# Designing a minibinder against a BclA C-terminal domain protein

The target is a BclA C-terminal domain-containing protein from Bacillales.

Target sequence: MSSRKRRIHPCSSNPCQQGKQGKQGPQGPPGNQGPPGNQGPPGNQGPPGNQGPPGNQGPPGNQGPPGNQGPPGGSLGFAFLYDTTNQDLDQNEAVTFDHNGNTPLPPFLSHAVNTSAMIINESGTYLITYEVFAKQGTSAFALFRNDGMTNTEIPGSAYGAESGNQTYSGQVITPLDQGDILTLVNIDGATNLNHRVPPSDNNGIPVDSASIVILKLA

The starting design is a 63-residue minibinder with three helices, and it has no reliably predicted position on the target.

Starting sequence: MTDEEFIENAKAELEEAGETKDINEISKTIAKVIKEMAKRNMSTEEIIEVVEKVAPDIEEIFS

Co-folded model of the target and the binder:
Amino acid sequence: MSSRKRRIHPCSSNPCQQGKQGKQGPQGPPGNQGPPGNQGPPGNQGPPGNQGPPGNQGPPGNQGPPGNQGPPGGSLGFAFLYDTTNQDLDQNEAVTFDHNGNTPLPPFLSHAVNTSAMIINESGTYLITYEVFAKQGTSAFALFRNDGMTNTEIPGSAYGAESGNQTYSGQVITPLDQGDILTLVNIDGATNLNHRVPPSDNNGIPVDSASIVILKLA
Amino acid sequence: MTDEEFIENAKAELEEAGETKDINEISKTIAKVIKEMAKRNMSTEEIIEVVEKVAPDIEEIFS
Repeated sequence: MSSRKRRIHPCSSNPCQQGKQGKQGPQGPPGNQGPPGNQGPPGNQGPPGNQGPPGNQGPPGNQGPPGNQGPPGGSLGFAFLYDTTNQDLDQNEAVTFDHNGNTPLPPFLSHAVNTSAMIINESGTYLITYEVFAKQGTSAFALFRNDGMTNTEIPGSAYGAESGNQTYSGQVITPLDQGDILTLVNIDGATNLNHRVPPSDNNGIPVDSASIVILKLA
Repeated sequence: MTDEEFIENAKAELEEAGETKDINEISKTIAKVIKEMAKRNMSTEEIIEVVEKVAPDIEEIFS
């Protein structure tokens, strides 16, 4: 344990925290198996008994701490967000997502449940796939990128349908910069996103009205 | 279907998508697999391990 700063700050182990080194590495492996248990006591009554047998094997050790933050790259990371609510969206309103499908989200993306903003924390090239279930006969959605100055439709991300009550999808590969805010936006007239929970075999689990998967390629 | 059978089917589906060399097919398959695994309560680490099956194909497309 290194003794660096000892005020209230618990800087006791790693001089290198995070920042420019890229993604956090994966969780470390489980700890080593614990030692064998203590020897049992000698027999009670009468003459001293034989040494008791070795104790049972101890339980597995605690899970090890997370590893140090790894270097950039190596494996793919993804964010999966979805919405199970009924959303009424006017033109230019953004879809909200009431679930983060993977927890924790990867370091490159921040999203608070029941919000629309997907905050990009790492510059890179992203593969983004979304699905919507729009009840209106016509609808269209697109992805928008807000760089702090302008909110711009991502080229190639707009998709739509001429008939309602079905799922359709859109996808795009695009560079995004750290600090960008990504949104999925209704670009057509008033639209309702709703896929009622079927009374049947989804065990009461709501069916998605919208979803998005964001994969960082590089 | 057991989680093992599902995972083996997902890997096969990803391999087939990767062989197309079509980033649109690969991306749709990746998104599908991620959604299904997450809803089965599989961990992020398990999902990444499966989806990485196509990482070489993605790297080839962007190389």

Every structure and outcome here comes from computational prediction, with nothing measured in an assay. Each trial mutates the binder and compares the result with the running best.

## Trial 1: T44Y

The binder's Thr44 lies in helix 3, with no contacts that can be assigned. With tyrosine there, predicted affinity rises sharply, and this design becomes the running best.

Tyr44 packs against the target's Phe78 and hydrogen-bonds to its backbone. A ring carrying a hydroxyl can do both jobs, which probably helps anchor the binder.

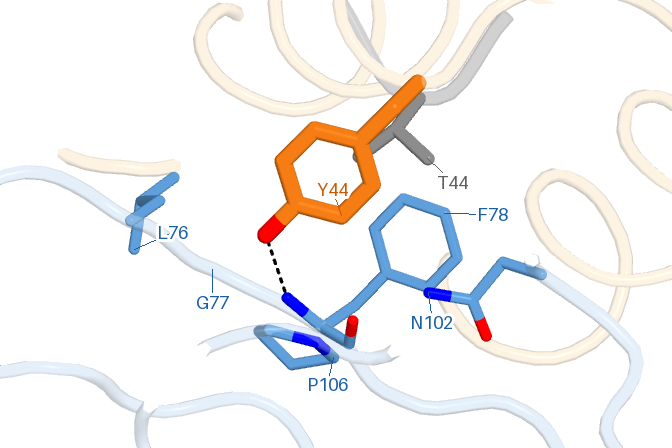
T44Y near the target's Gly77, Phe78 and Pro106, with the old side chain gray, the new one orange and target residues blue. Here and below, any dashes link polar atoms that lie close in one sampled model; the text goes by what most predictions agree on, which may be fewer bonds.

## Trial 2: I23L, A31L, K39Y

All three positions lie in helix 2. Ile23 touches the target's Ile173, and Ala31 its Thr129 and Val213. Lys39 rests on the target's Phe80 and Tyr82 and forms a salt bridge with Asp208. Predicted affinity is higher, so the mutations are carried forward.

The binder shifts. Leu23 now also reaches the target's Leu127 and Gln171, while Leu31 adds Phe80, Tyr130 and Glu131. Tyr39 packs on Tyr82 and hydrogen-bonds to Asp208, whose salt bridge passes to the binder's Lys35. Fuller packing against the target's strands may explain the gain, though no single mutation can be credited.

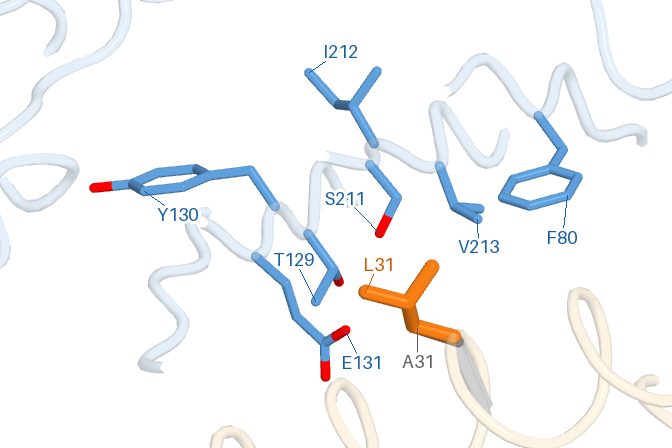
A31L among the target's Phe80, Thr129, Tyr130, Glu131 and Val213.

## Trial 3: E4Q, E45L, E52M

Glu4 in helix 1 and Glu45 in helix 3 make no lasting target contact, while Glu52, also in helix 3, lies against the target's Leu76. The variant is expected to be a much weaker binder.

Its placement becomes uncertain. Removing three negative charges may matter, but the contacts offer no clear explanation.

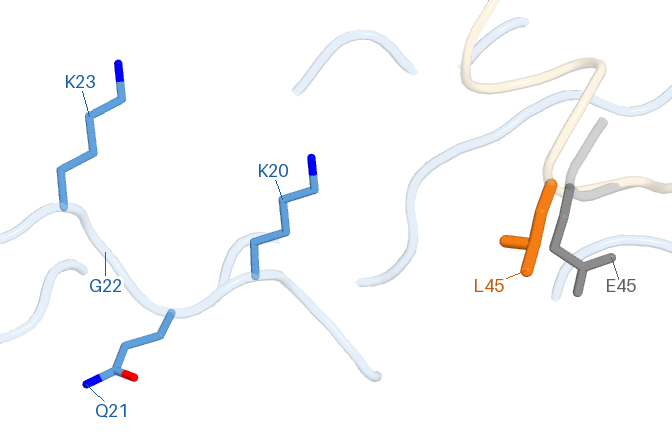
E45L with the target's Lys20, Gln21, Gly22 and Lys23.

## Trial 4: L23E, I30P

In helix 2, Leu23 packs against the target's Leu127, Gln171 and Ile173, and Ile30 only grazes Leu127 and Leu215. Predicted affinity falls steeply.

No dependable pose remains. Glutamate brings charge to a largely nonpolar patch and proline tends to break helices, so either could be responsible.

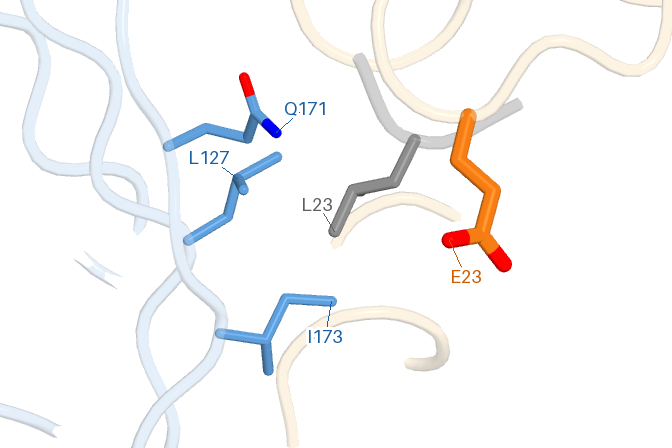
L23E beside the target's Leu127, Gln171 and Ile173.

## Trial 5: L31F, E46M, V51I

Leu31 nestles among the target's Phe80, Thr129, Tyr130, Glu131 and Val213. In helix 3, Glu46 has no steady partner and Val51 meets the target's Leu215. Together these mutations give a far lower predicted affinity.

Phe31 gains the target's Ser211 and Ile212 but loses Phe80 and Tyr130. Ile51 scarcely reaches Leu215, and Met46 finds no partner. The binder's Asn24, Ser27 and Lys35 also lose contacts, suggesting that the ring may unseat helix 2.

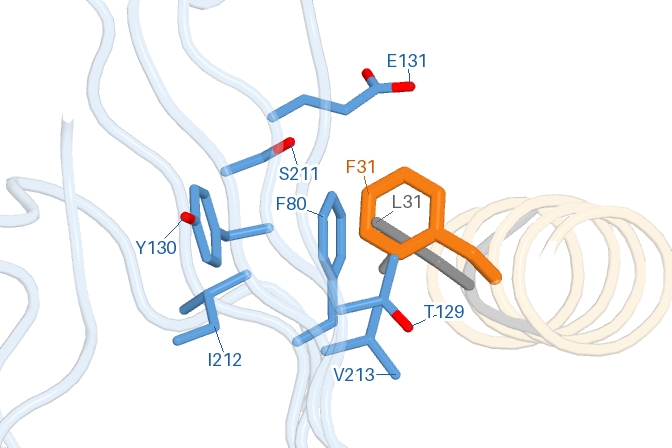
L31F with the target's Phe80, Thr129, Glu131, Ser211 and Val213.

## Trial 6: Y39V, Y44L, I47F

Tyr39 engages the target's Tyr82 and Asp208, while Tyr44 and its helix 3 neighbor Ile47 both press on Phe78. A much weaker binder is expected.

The variant cannot be placed with confidence. Neither valine nor leucine can supply a tyrosine's side-chain hydrogen bond, and Phe47 may add crowding, but these effects cannot be separated.

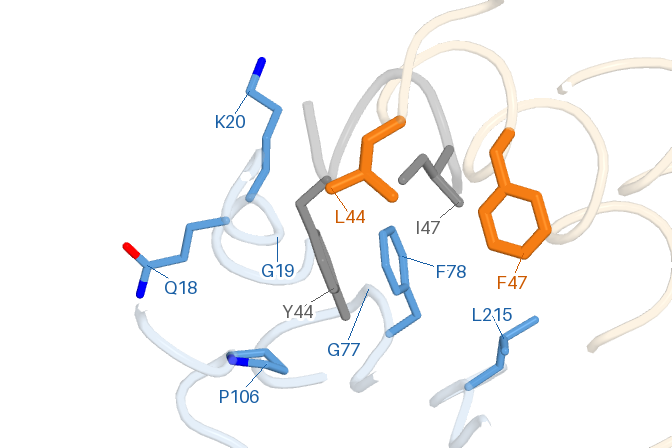
Y44L and I47F with target residues including Gly77, Phe78, Pro106 and Leu215.

## Trial 7: Y39R, V51L

Tyr39 touches the target's Tyr82 and Asp208, and Val51 its Leu215. Predicted affinity is about unchanged, and the running best stays.

The binder shifts, leaving Arg39 without a steady contact and Leu51 against the target's Phe78. Tyr39 may be dispensable, or the new packing may offset its loss.

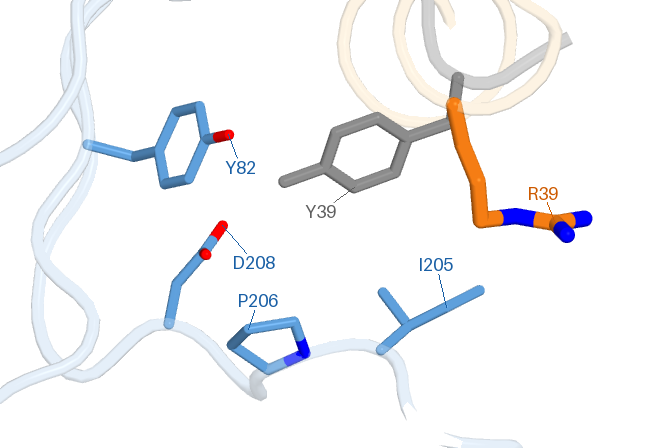
Y39R near the target's Tyr82, Ile205, Pro206 and Asp208.

## Trial 8: S27Y, I34F, M42W

In helix 2, Ser27 sits against the target's Leu127, Thr129 and Gln171, and Ile34 against Phe78, Phe80 and Val213. The binder's Met42, in a loop, has no regular partner. Predicted affinity drops a long way.

No reliable pose emerges. Large rings at 27 and 34 plausibly overfill spaces where the helix already meets the target.

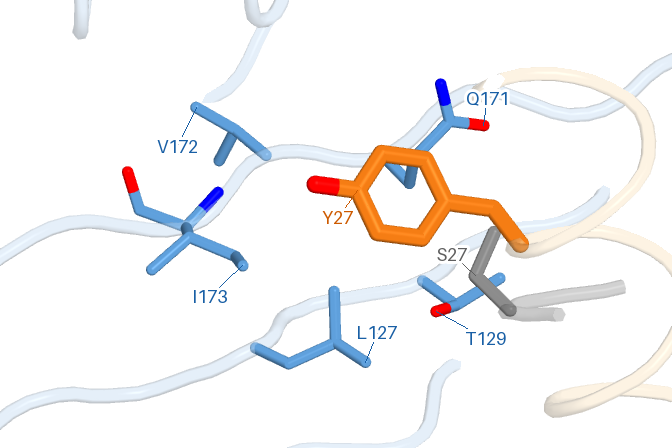
S27Y beside the target's Leu127, Thr129, Gln171 and Ile173.

## Trial 9: S27A

This mutation removes only the hydroxyl of Ser27, which lies against the target's Leu127, Thr129 and Gln171. The result is expected to be a far weaker binder.

Its position is no longer well defined. Considered alongside the tyrosine variant, this suggests a need for something both small and polar, although serine shows no hydrogen bond to the target that would explain so large a loss.

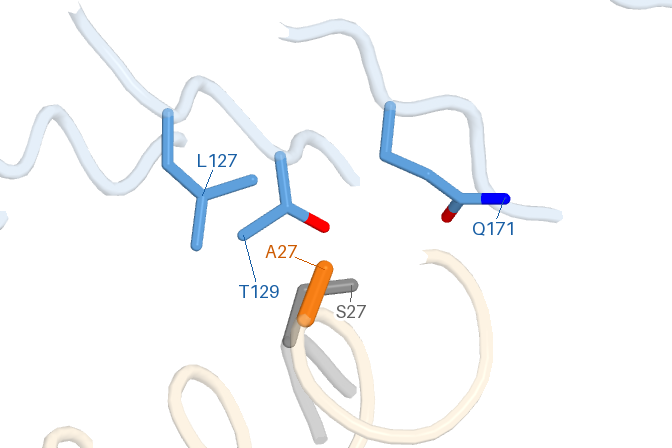
S27A with the target's Leu127, Thr129 and Gln171.

## Trial 10: L31I

Leu31, lodged between the target's Phe80, Thr129, Val213 and their neighbors, is exchanged for its isomer. Predicted affinity is much lower.

The binder has no settled placement. Isoleucine is similarly hydrophobic but branches closer to the backbone, so shape probably matters here.

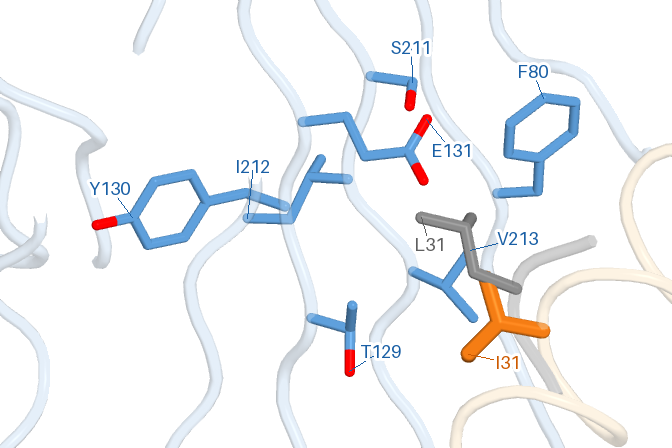
L31I among the target's Phe80, Thr129, Tyr130, Glu131 and Val213.

## Trial 11: I34T, N41V, E45L

Ile34 packs on the target's Phe78, Phe80 and Val213, whereas the binder's loop residue Asn41 and Glu45 lack steady contacts. Predicted affinity falls heavily.

The pose becomes uncertain. Smaller, polar threonine likely suits this hydrophobic patch poorly, though E45L also appeared in the unfavorable trial 3 and may contribute.

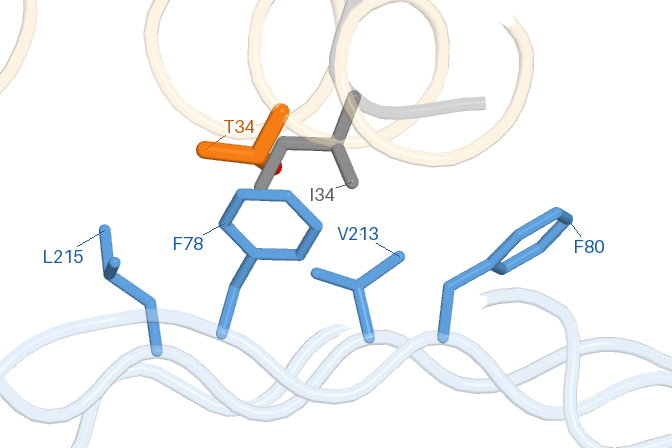
I34T near the target's Phe78, Phe80, Val213 and Leu215.

## Trial 12: L23Y

Leu23 covers the target's Leu127, Gln171 and Ile173. Tyrosine in its place yields a far lower predicted affinity.

No trustworthy pose is found. Isoleucine and leucine both fit here, so the site seems to prefer a medium aliphatic side chain to a bulky or polar one.

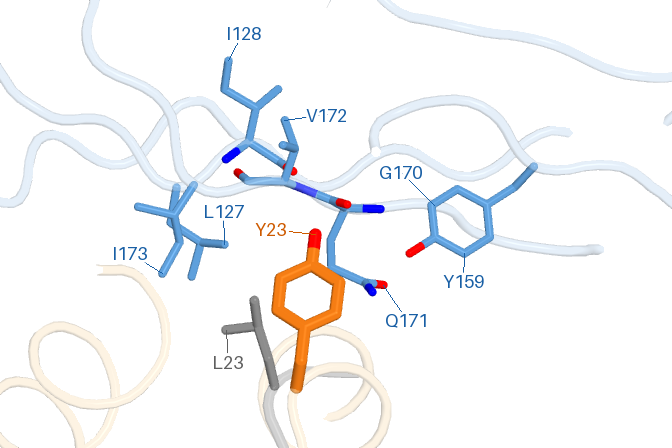
L23Y with the target's Leu127, Tyr159, Gln171 and Ile173.

## Trial 13: N24Y, L31Y, Y39N

Asn24, in helix 2, packs against and hydrogen-bonds to the target's Gln171. Leu31 occupies the site between Phe80 and Thr129, and Tyr39 meets Tyr82 and Asp208. This combination is expected to bind much more weakly.

In a shifted pose, Tyr24 keeps only the packing. Tyr31 hydrogen-bonds to the target's Glu131 and Ser211, and Asn39 to its Asn102. However, position 31 loses Phe80 and Tyr130, and the binder's Leu23 and Ser27 shed contacts. The new hydrogen bonds apparently cannot make up for disturbed packing.

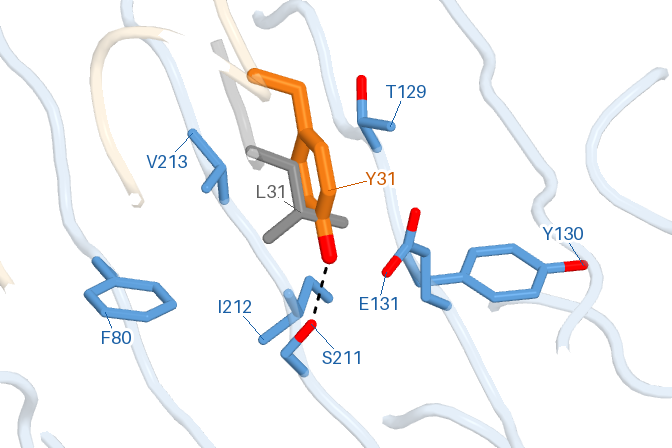
L31Y with the target's Phe80, Thr129, Glu131, Ser211 and Val213.

## Trial 14: N41S, I58V

Asn41 has no consistent target contact, and Ile58 in helix 3 rests on the target's Leu217. Predicted affinity declines sharply.

The binder's placement is doubtful. Shorter valine may fall short of Leu217, or replacing Asn41, as in trial 11, may upset the binder's loop.

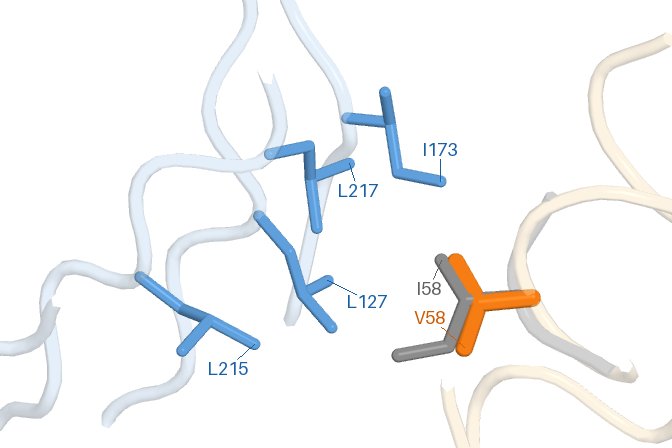
I58V near the target's Leu127, Ile173, Leu215 and Leu217.

## Trial 15: N24Q, A38S

In helix 2, Asn24 packs on and hydrogen-bonds to the target's Gln171, and Ala38 touches its Phe80. Predicted affinity rises, making this the running best.

Gln24 retains the packing without the hydrogen bond, Ser38 stays against Phe80, and the binder's Tyr39 now reaches Phe80 too. Snugger packing there may help, but neither mutation is tested alone.

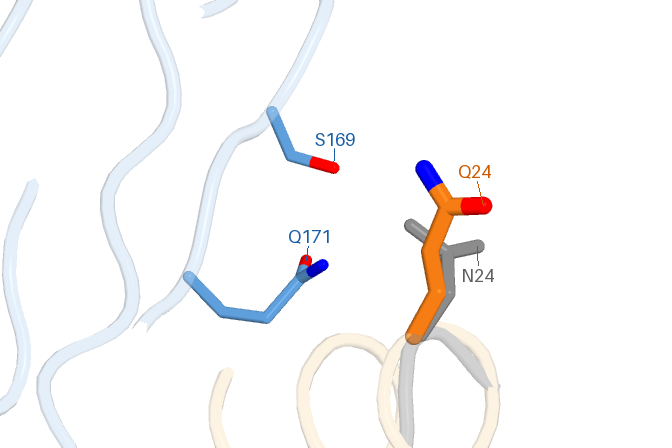
N24Q beside the target's Ser169 and Gln171.

## What the target wants from a binder

The best design overall comes from trial 15. It carries I23L, N24Q, A31L, A38S, K39Y and T44Y, and is expected to be a much stronger binder than the start.

Final sequence: MTDEEFIENAKAELEEAGETKDLQEISKTILKVIKEMSYRNMSYEEIIEVVEKVAPDIEEIFS

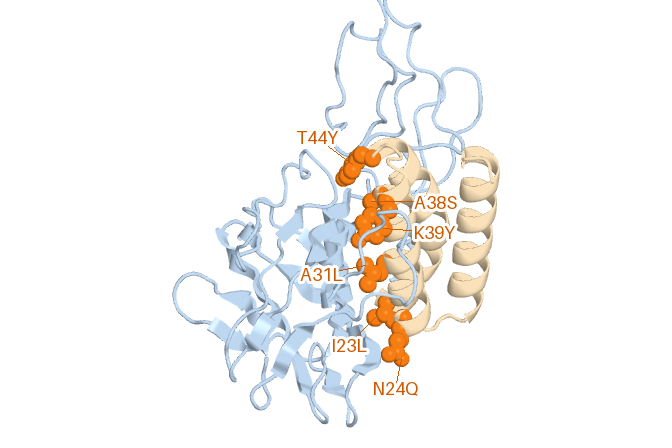
The final complex, with the target pale blue, the binder pale orange and side chains that differ from the start as orange spheres.

The predictions favor two helices laid across a largely hydrophobic face of the target's strands. On binder helix 2, they favor leucine at 23 against the target's Leu127 and Ile173, small polar serine at 27 against Thr129, leucine at 31 beside Phe80 and Val213, and isoleucine at 34 against Phe78. Gln24 and Ser38 are favored as a pair. The binder's Lys35 forms salt bridges with the target's Glu131 and Asp208, and Tyr39 meets Tyr82 and Asp208, though position 39 appears less strict.

On helix 3, the clearest preference is tyrosine at 44, which packs on the target's Phe78 and hydrogen-bonds to its backbone. The binder's aliphatic Ile47, Ile48, Val51 and Ile58, with Phe62, extend the contact across the target's Leu76, Phe78, Leu215, Leu217 and Ile173.

The predictions argue most directly against tyrosine at 23, alanine at 27 and isoleucine at 31. Combined mutations also caution against rings at 27, 31 and 34, charge at 23, proline within helix 2, and smaller side chains at 34 or 58.